Designing a minibinder against AlkB

The target is the bacterial alpha-ketoglutarate-dependent dioxygenase AlkB.

Target sequence: MTQTLKLRHQPGWLLDADATLKGLQAEVPWQQDSIQIFGQRRLLPRLTCWMADPGFAYTYSGEQQIAQPWIPRVLDLRCAANAFAGCAFNSVLINLYRDGDDRMGWHADDEPELDPSAPIASLSLGATRSFRFKPKGRGPDSRERHCLELGHGDLLLMDPPTQQHWLHELPRRRRVSQPRLNLTFRLLRPS

Starting binder sequence: NDDDEILDEFLDFFGFHRLYRRFSRRRRRRFRRALRREARRARRNGIGEEELFFKLARILERIYR

In silico complex, binder last:
């Protein structure tokens, strides 16, 4: 099971992380998704923005994303991520976890829109947060867990076949009061 | 067990702990059966936790009524 978890973690990969975090917080057109439950609007515990090349669509965690135009700072980051990963990423999902109560539950980046042979590049900025992995399915190996601490300026590549076999999450960390901003670059298939 | 963990995480995700405690024992059993069924289905089909939680929230609404 662990042989299918293909991770490349580069701590402190982005040298100008402070300026990048400050710039992105101000420049990204943040949205907050919601669901209507028991007659009340319930906000999801994070802010998001999706940017993509023209003509691509993406449904993430059951929610169709509305493409925003690329902004120059994000294009610069895409260029650097492309060079490092050897992949021409054509989309990014940007998540802002405003404090330790914002989070993302167990999921895999295995939607049909994604090219399953490509890596996924995850750039973390701001507060250090735990990033946990567990196997899909049940069985003796299903108790396996892996945990990374993703810090400021860290790049994580998730290589195939990770998304086919593993779920990941960003759990709540109540003591964290500072934001974490994450950019996840993905290669989408032509529709 | 896994079902108990899923239930706790679901209730925490939406803040439904107080609401859930107000359910009768019968209604809570109905929900736990549905949770087990949907969790098993989610594992087979690769459905993420938040999408599972949205489905569970709809089921909880139906049982409440």
């Amino acid at each position: 099971m662990t042989q299918t978890l293909k991770l490349r973690h580069q701590p402190g990969w982005l040298l100008d992380a402070d300026a990048t975090l400050k710039g992105l917080q101000a420049e990204v057109p943040w949205q907050q998704d919601s669901i209507q439950i028991f007659g009340q609007r319930r906000l999801l515990p994070r802010l998001t923005c999706w940017m993509a090349d023209p003509g691509f669509a993406y449904t993430y965690s059951g929610e169709q994303q509305i493409a925003q135009p690329w902004i120059p700072r994000v294009l610069d980051l895409r260029c650097a991520a492309n060079a490092f990963a050897g992949c021409a990423f054509n989309s990014v999902l940007i998540n802002l976890y405003r404090d330790g109560d914002d989070r993302m539950g167990w999921h895999a980046d295995d939607e049909p829109e994604l090219d399953p042979s490509a890596p996924i590049a995850s750039l973390s900025l701001g507060a250090t947060r735990s990033f946990r992995f567990k196997p899909k399915g049940r069985g003796p190996d299903s108790r396996e867990r892996h945990c990374l601490e993703l810090g400021h300026g860290d790049l994580l590549l998730m290589d195939p076949p990770t998304q086919q076999h593993w779920l990941h999450e960003l759990p709540r960390r109540r003591r964290v009061s500072q934001p974490r901003l994450n950019l996840t670059f993905r290669l989408l298939r032509p529709s | 067990n896994d079902d108990d963990e899923i239930l706790d995480e679901f209730l925490d995700f939406f803040g439904f702990h107080r609401l859930y405690r107000r359910f009768s024992r019968r209604r809570r059993r109905r929900f736990r059966r549905a949770l087990r069924r949907e969790a098993r289905r989610a594992r087979r089909n690769g459905i993420g936790e938040e999408e599972l939680f949205f489905k569970l929230a709809r089921i909880l609404e139906r049982i409440y009524r």

Every structure and binding outcome described here is a computed prediction, and none has been measured.

1. Is the effect of E51L/F54M/E61Y on affinity enhancing, neutral or detrimental? It is predicted to be detrimental. In the starting binder, all three positions lie on helix 4. E51 only grazes the target's S61 and G62, F54 rests against the target's I35 and L44, and E61 lies along the target's I37 and F38, making a hydrogen bond to the F38 backbone. The variant cannot be placed reliably, so its new contacts are unknown. Losing an aromatic ring or a hydrogen bond could each matter, but the step does not separate them. The starting binder remains the working design.

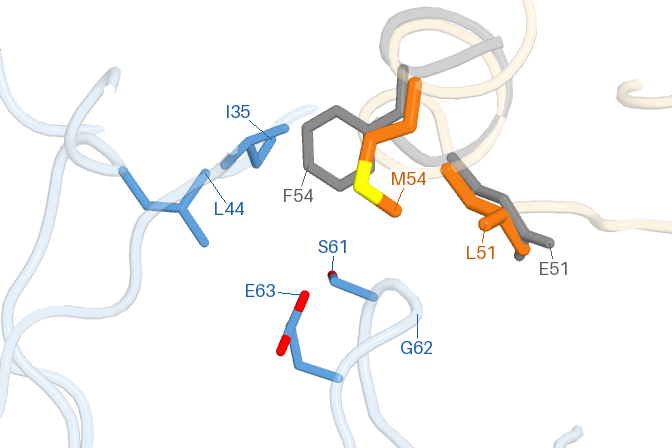
F54M and E51L beside target residues I35, L44, S61, G62 and E63, with old side chains gray, new ones orange and the target's residues blue. Here and below, any dashes link polar atoms that lie close in one sampled model; the description keeps to bonds found in a majority of the models.

2. Does D12S/F13V/E61L make the binder stick better to the target? No, it is predicted to make binding much worse. On binder helix 1, D12 forms salt bridges with the target's R103 and R172, while F13 covers the target's L44 and P45. Serine has no charge to offer the arginines, valine has less reach than phenylalanine, and the leucine side chain cannot make the hydrogen bond of binder E61. Any of these may contribute, and no dependable pose emerges to tell them apart. The mutations are dropped.

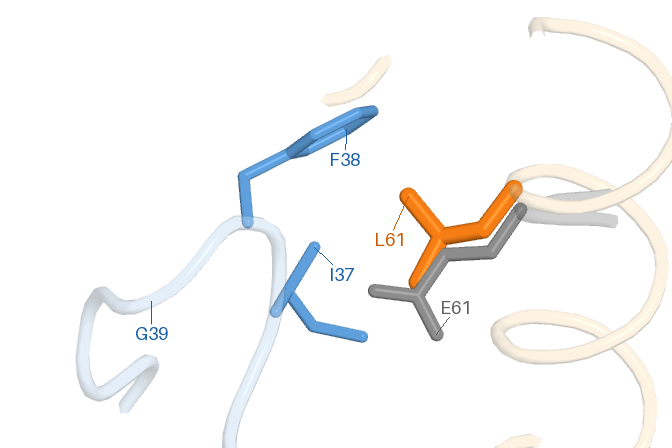
E61L with target residues I37, F38 and G39.

3. What does E61F do to target engagement? Engagement is predicted to be far weaker. A ring might seem a natural partner for the target's hydrophobic I37 and F38, but the binder's glutamate already touches both and also bonds to the F38 backbone. Phenylalanine gives up that polar link and adds bulk, and the modelled complex becomes uncertain. Since this mutation stands alone, it suggests that position 61 needs more than a greasy surface. E61 stays.

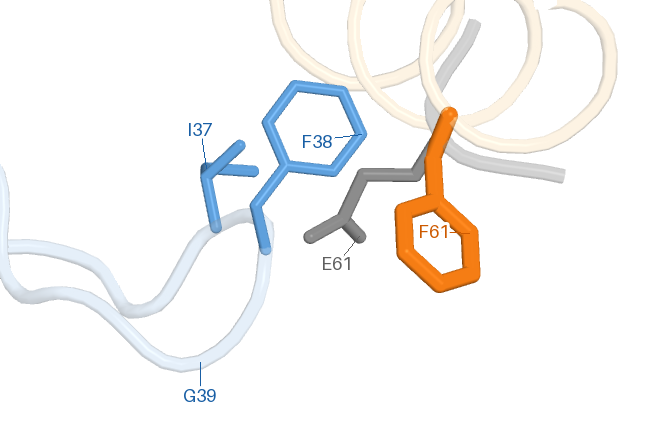
E61F with target residues I37, F38 and G39.

4. Does the E61Y variant lose or gain affinity relative to the working design? It loses predicted affinity, though less severely than E61F. Tyrosine can form hydrogen bonds, but its hydroxyl sits at the end of a rigid ring and probably cannot meet the target's F38 backbone as glutamate does. There is no trustworthy pose in which to check this. The mutation is discarded, and its effect alone could be enough to account for step 1.

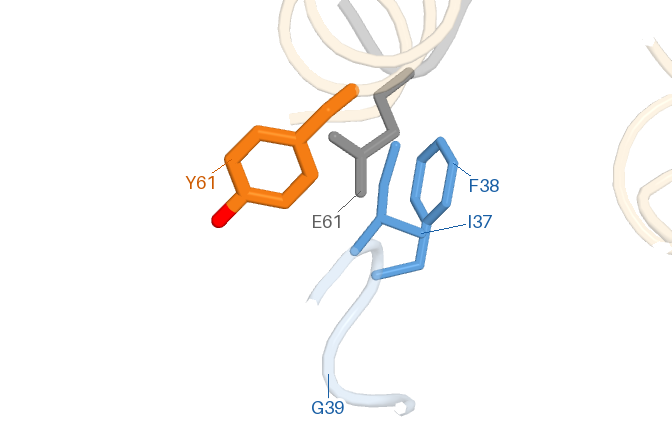
E61Y with target residues I37, F38 and G39.

5. Is binding gained or reduced with E9F/G46K/E49F? It is sharply reduced in the prediction. Binder E9, on helix 1, and G46, in a loop, have no steady contact with the target. E49, on helix 4, sits against the target's G105 and W106 and pairs backbone to backbone with W106, although it is close to the like charge of the target's E169. Phenylalanine removes that charge, yet the variant finds no convincing position. The ring may be too bulky there, or the loop may need its flexible glycine, but the cause is not isolated. Nothing is carried forward.

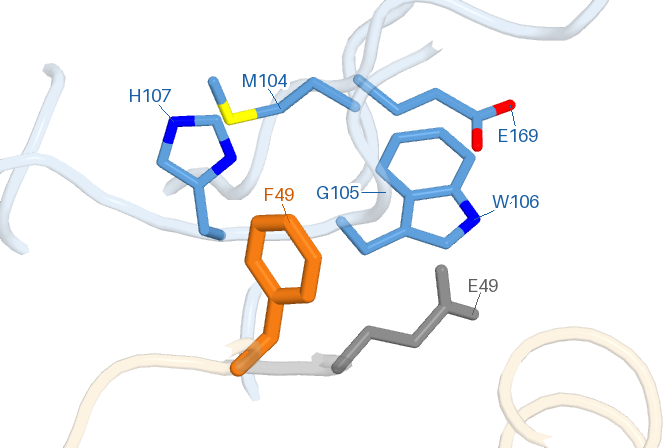
E49F with target residues M104, G105, W106, H107 and E169.

6. Is the E50L/F54W/R58F variant affinity-enhancing, affinity-reducing or neutral? It is computed to be strongly affinity-reducing. All three positions are on binder helix 4. E50 forms a salt bridge with the target's R46, touches M104 and bonds to the G105 backbone. R58 lies across the target's I35 and I37 and bonds to the Q36 backbone. The replacements cannot supply those polar links, and tryptophan needs more room than binder F54 beside the target's I35 and L44. With no reliable pose, lost bonds and crowding both remain possible explanations. The working design is unchanged.

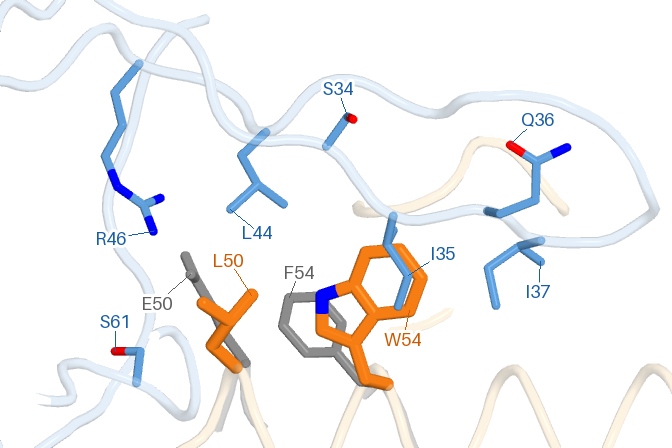
F54W and E50L, with the variant laid onto the earlier design's pose, beside target residues S34, I35, Q36, I37, L44, R46 and S61.

7. Would you call L60K enhancing, neutral or detrimental for affinity? The prediction is detrimental. L60, on binder helix 4, joins the binder's F16, L19, E61 and Y64 around the target's F38, an aromatic residue in a loop. Lysine replaces a branched hydrophobic side chain with a flexible, charged one, which probably makes a poorer wall for this nonpolar cradle. The variant's placement is too uncertain to show the details. L60 is retained.

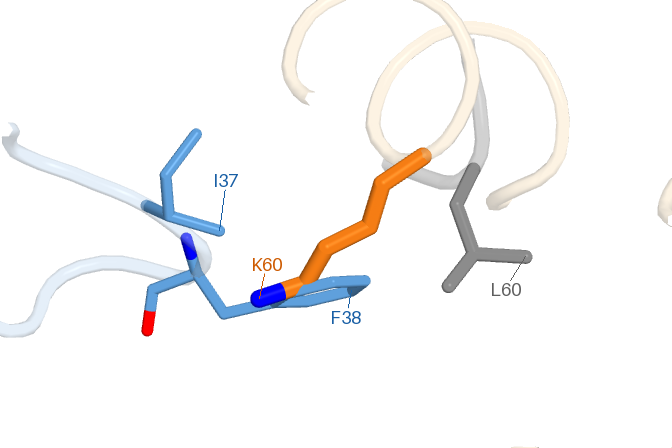
L60K, with the variant laid onto the earlier design's pose, beside target residues I37 and F38.

8. Does A57Q help the binder hold on to the target? No, predicted binding is much worse. The methyl group of A57, on binder helix 4, touches the target's I37. Contact through so short a side chain implies that the helix passes close to the target's strand. Glutamine is longer and polar, and it probably does not fit the gap, although the prediction settles on no clear arrangement. A57 stays.

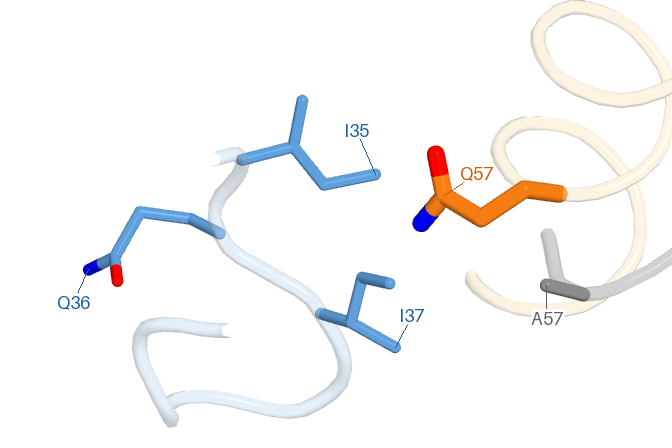
A57Q with target residues I35, Q36 and I37.

9. What is the consequence of R58H for target engagement? Probably little or none, according to the prediction. The binder's histidine still touches the target's I37, but it loses arginine's contact with I35 and its hydrogen bond to the Q36 backbone. Those interactions therefore seem dispensable, in contrast to the backbone bond of nearby binder E61. With no advantage to the change, the working design keeps R58.

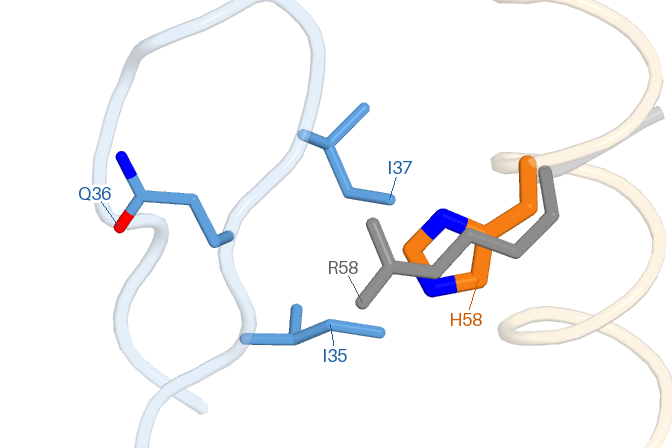
R58H with target residues I35, Q36 and I37.

10. Compared with the working design, does F13I/R58S/E61M lose or gain affinity? It is predicted to lose affinity. The binder gives up the F13 ring over the target's L44 and P45, the long reach of R58 across I35 and I37, and the E61 bond to the F38 backbone. The new side chains cannot be located with any certainty. Steps 3 and 4 make E61M a reasonable suspect, since methionine also lacks the carboxylate, but it is not tested alone. All three mutations are set aside.

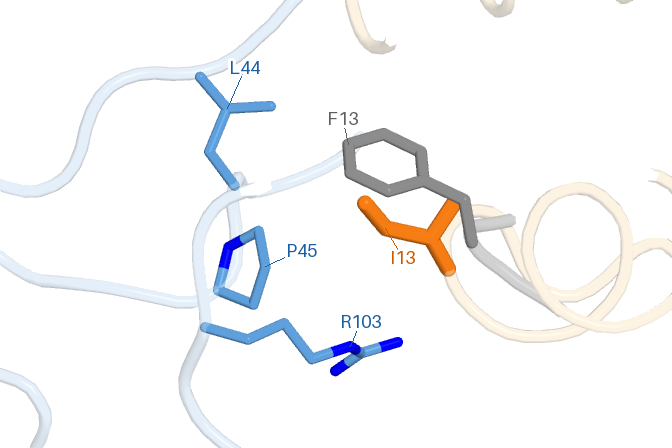
F13I with target residues L44, P45 and R103.

11. With F13Y/L19Y/R58Y, is binding gained or reduced? Neither, as modelled binding stays about the same. Binder Y13 keeps contact with the target's P45 but not L44. On binder helix 2, Y19 touches the target's F38 as leucine did and adds a hydrogen bond to R42. Binder Y58, like histidine before it, holds only the I37 contact. Meanwhile, binder R18 comes near the like charge of the target's R42. The gains and losses may cancel, or each may be small. The variant is not adopted.

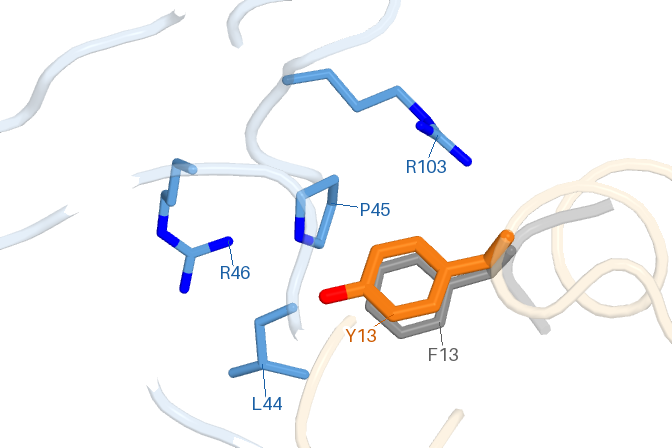
F13Y with target residues L44, P45, R46 and R103.

12. Is F13Y/E51N/F54W an affinity-enhancing, affinity-reducing or neutral variant? It is affinity-reducing in the prediction, with no well-defined pose. F13Y is accommodated in step 11, and binder E51 only brushes the target's S61 and G62. That leaves some suspicion on F54W, whose larger ring may crowd the target's I35 and L44. Every variant so far that replaces binder F54 fares worse, but each carries other mutations too. The starting binder is still the working design.

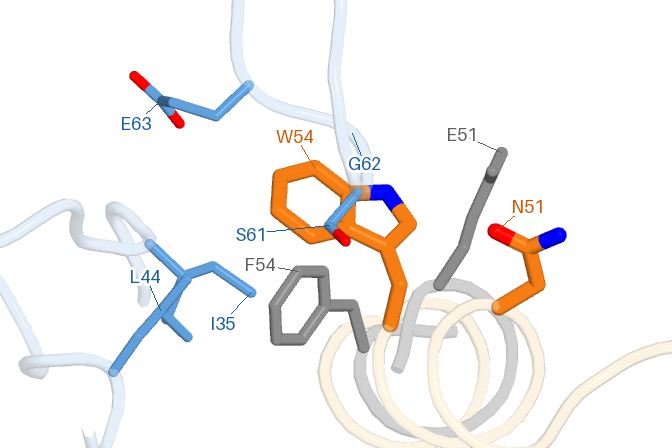
F54W and E51N with target residues I35, L44, S61, G62 and E63.

13. How does F13Y/L19E/E49Q affect affinity: is it enhancing, neutral or detrimental? It is predicted to be enhancing. Binder Y13 stays on the target's P45, leaves L44 and gains a hydrogen bond to R46. Binder E19 preserves contact with the target's F38 while forming a salt bridge with R42. Binder Q49 keeps the contacts with the target's G105 and W106, including the backbone pairing, and sheds the negative charge near E169.

   Elsewhere, binder F14 reaches the target's L44, G15 bonds through its backbone to R42, and E50 bonds to S61. Binder A57 and R58 lose touch with the target's I37, and R58 with I35 as well. Better charge matching is a plausible reason for the gain, though no single mutation can take the credit. All three enter the working design.

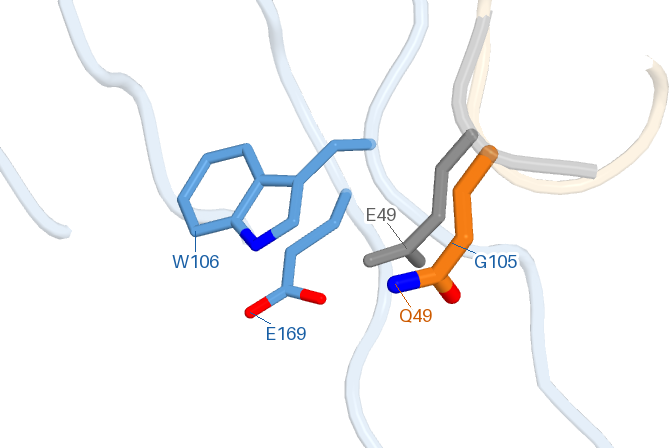
E49Q with target residues G105, W106 and E169.

14. Does F16L make the binder stick better to the target? Yes, it greatly improves predicted binding. On binder helix 2, F16 touches the target's I37, F38 and R42, while leucine keeps only I37 and F38. Around it, binder F14 trades the target's L44 for I37, Y13 gains contact with the target's R103, and E9 forms a salt bridge with that same arginine. The smaller hydrophobic side chain may let helix 1 settle more snugly, which would explain why most of the changes appear at other positions. F16L joins the working design.

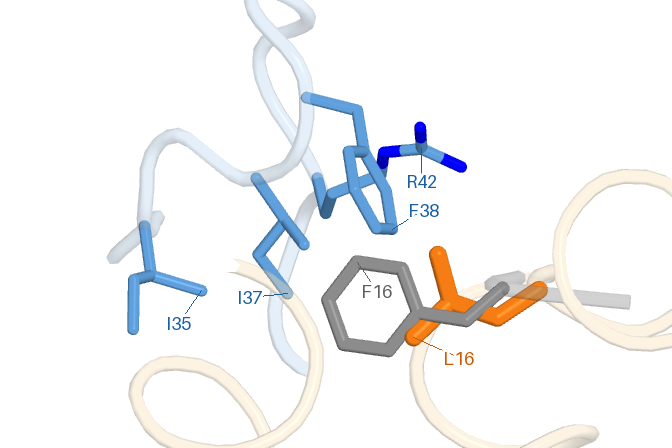
F16L with target residues I35, I37, F38 and R42.

15. What follows from Y13I for target engagement? Engagement is predicted to stay roughly where it is. The binder's isoleucine touches the target's P45 and R103 as tyrosine does, but cannot bond to R46. Binder F14 regains the target's L44, and binder R43 pairs backbones with the target's G137. Binder E50 switches its hydrogen bond from the target's S61 to Y60, and both E50 and E51 lose contact with S61. Covering P45 and R103 therefore seems sufficient at position 13 in this design. Y13 is kept.

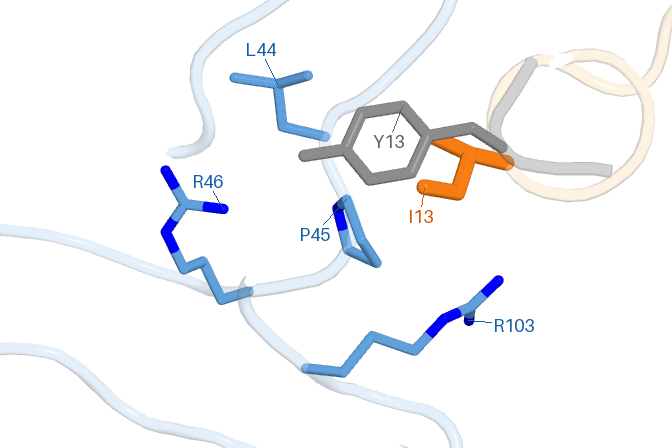
Y13I with target residues L44, P45, R46 and R103.

16. Does the F14M variant lose or gain affinity against the working design? It loses a great deal of predicted affinity. F14, on binder helix 1, spans the target's I35, I37 and R42, and its backbone bonds to R42. Methionine retains only the I35 contact. New contacts from binder E50 to the target's M104, and from binder R58 to I37, do not compensate. The broad, rigid ring probably fills this site and steadies the backbone in a way that a flexible chain cannot. F14 stays.

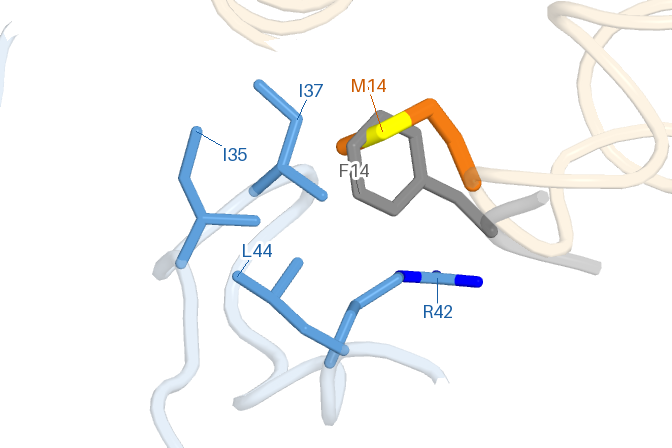
F14M with target residues I35, I37, R42 and L44.

The best design overall is the one from step 14, carrying F13Y/F16L/L19E/E49Q. It is predicted to bind far better than the starting binder, and its interface is modelled with confidence.

Final binder sequence: NDDDEILDEFLDYFGLHREYRRFSRRRRRRFRRALRREARRARRNGIGQEELFFKLARILERIYR

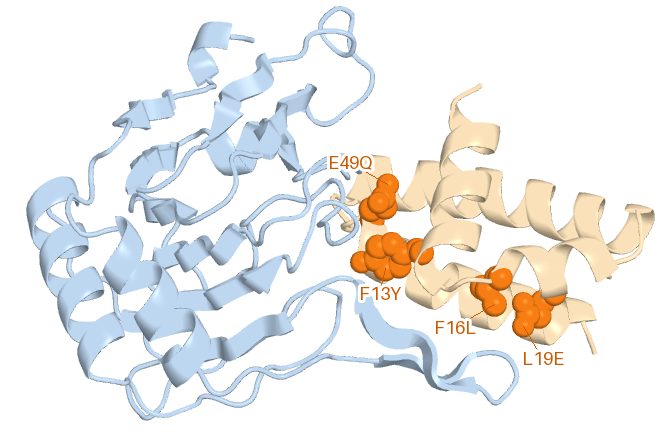
The whole final complex, with the target pale blue, the binder pale orange and the side chains that differ from the start as orange spheres.

The predictions favor a binder that fits closely around the target's I35, I37 and F38. Single mutations give the clearest guidance: phenylalanine at binder position 14, leucine rather than phenylalanine at 16, a small alanine at 57, a hydrophobic leucine at 60, and glutamate at 61 to bond with the target's F38 backbone. Binder F54, against the target's I35 and L44, also seems worth keeping, though it is only changed alongside other positions.

Around this core, the predictions favor matched charges, on the less direct evidence of modelled contacts and combined mutations. Acidic binder residues meet the target's arginines: E9 and D12 at R103, D12 also at R172, E19 at R42 and E50 at R46. A neutral glutamine at binder position 49 keeps the backbone pairing with the target's W106 without repelling E169. Binder positions 13 and 58 are more forgiving, accepting isoleucine and histidine respectively. The changes to avoid are methionine at binder position 14, a longer polar side chain at 57, a positive charge at 60 and an aromatic ring at 61.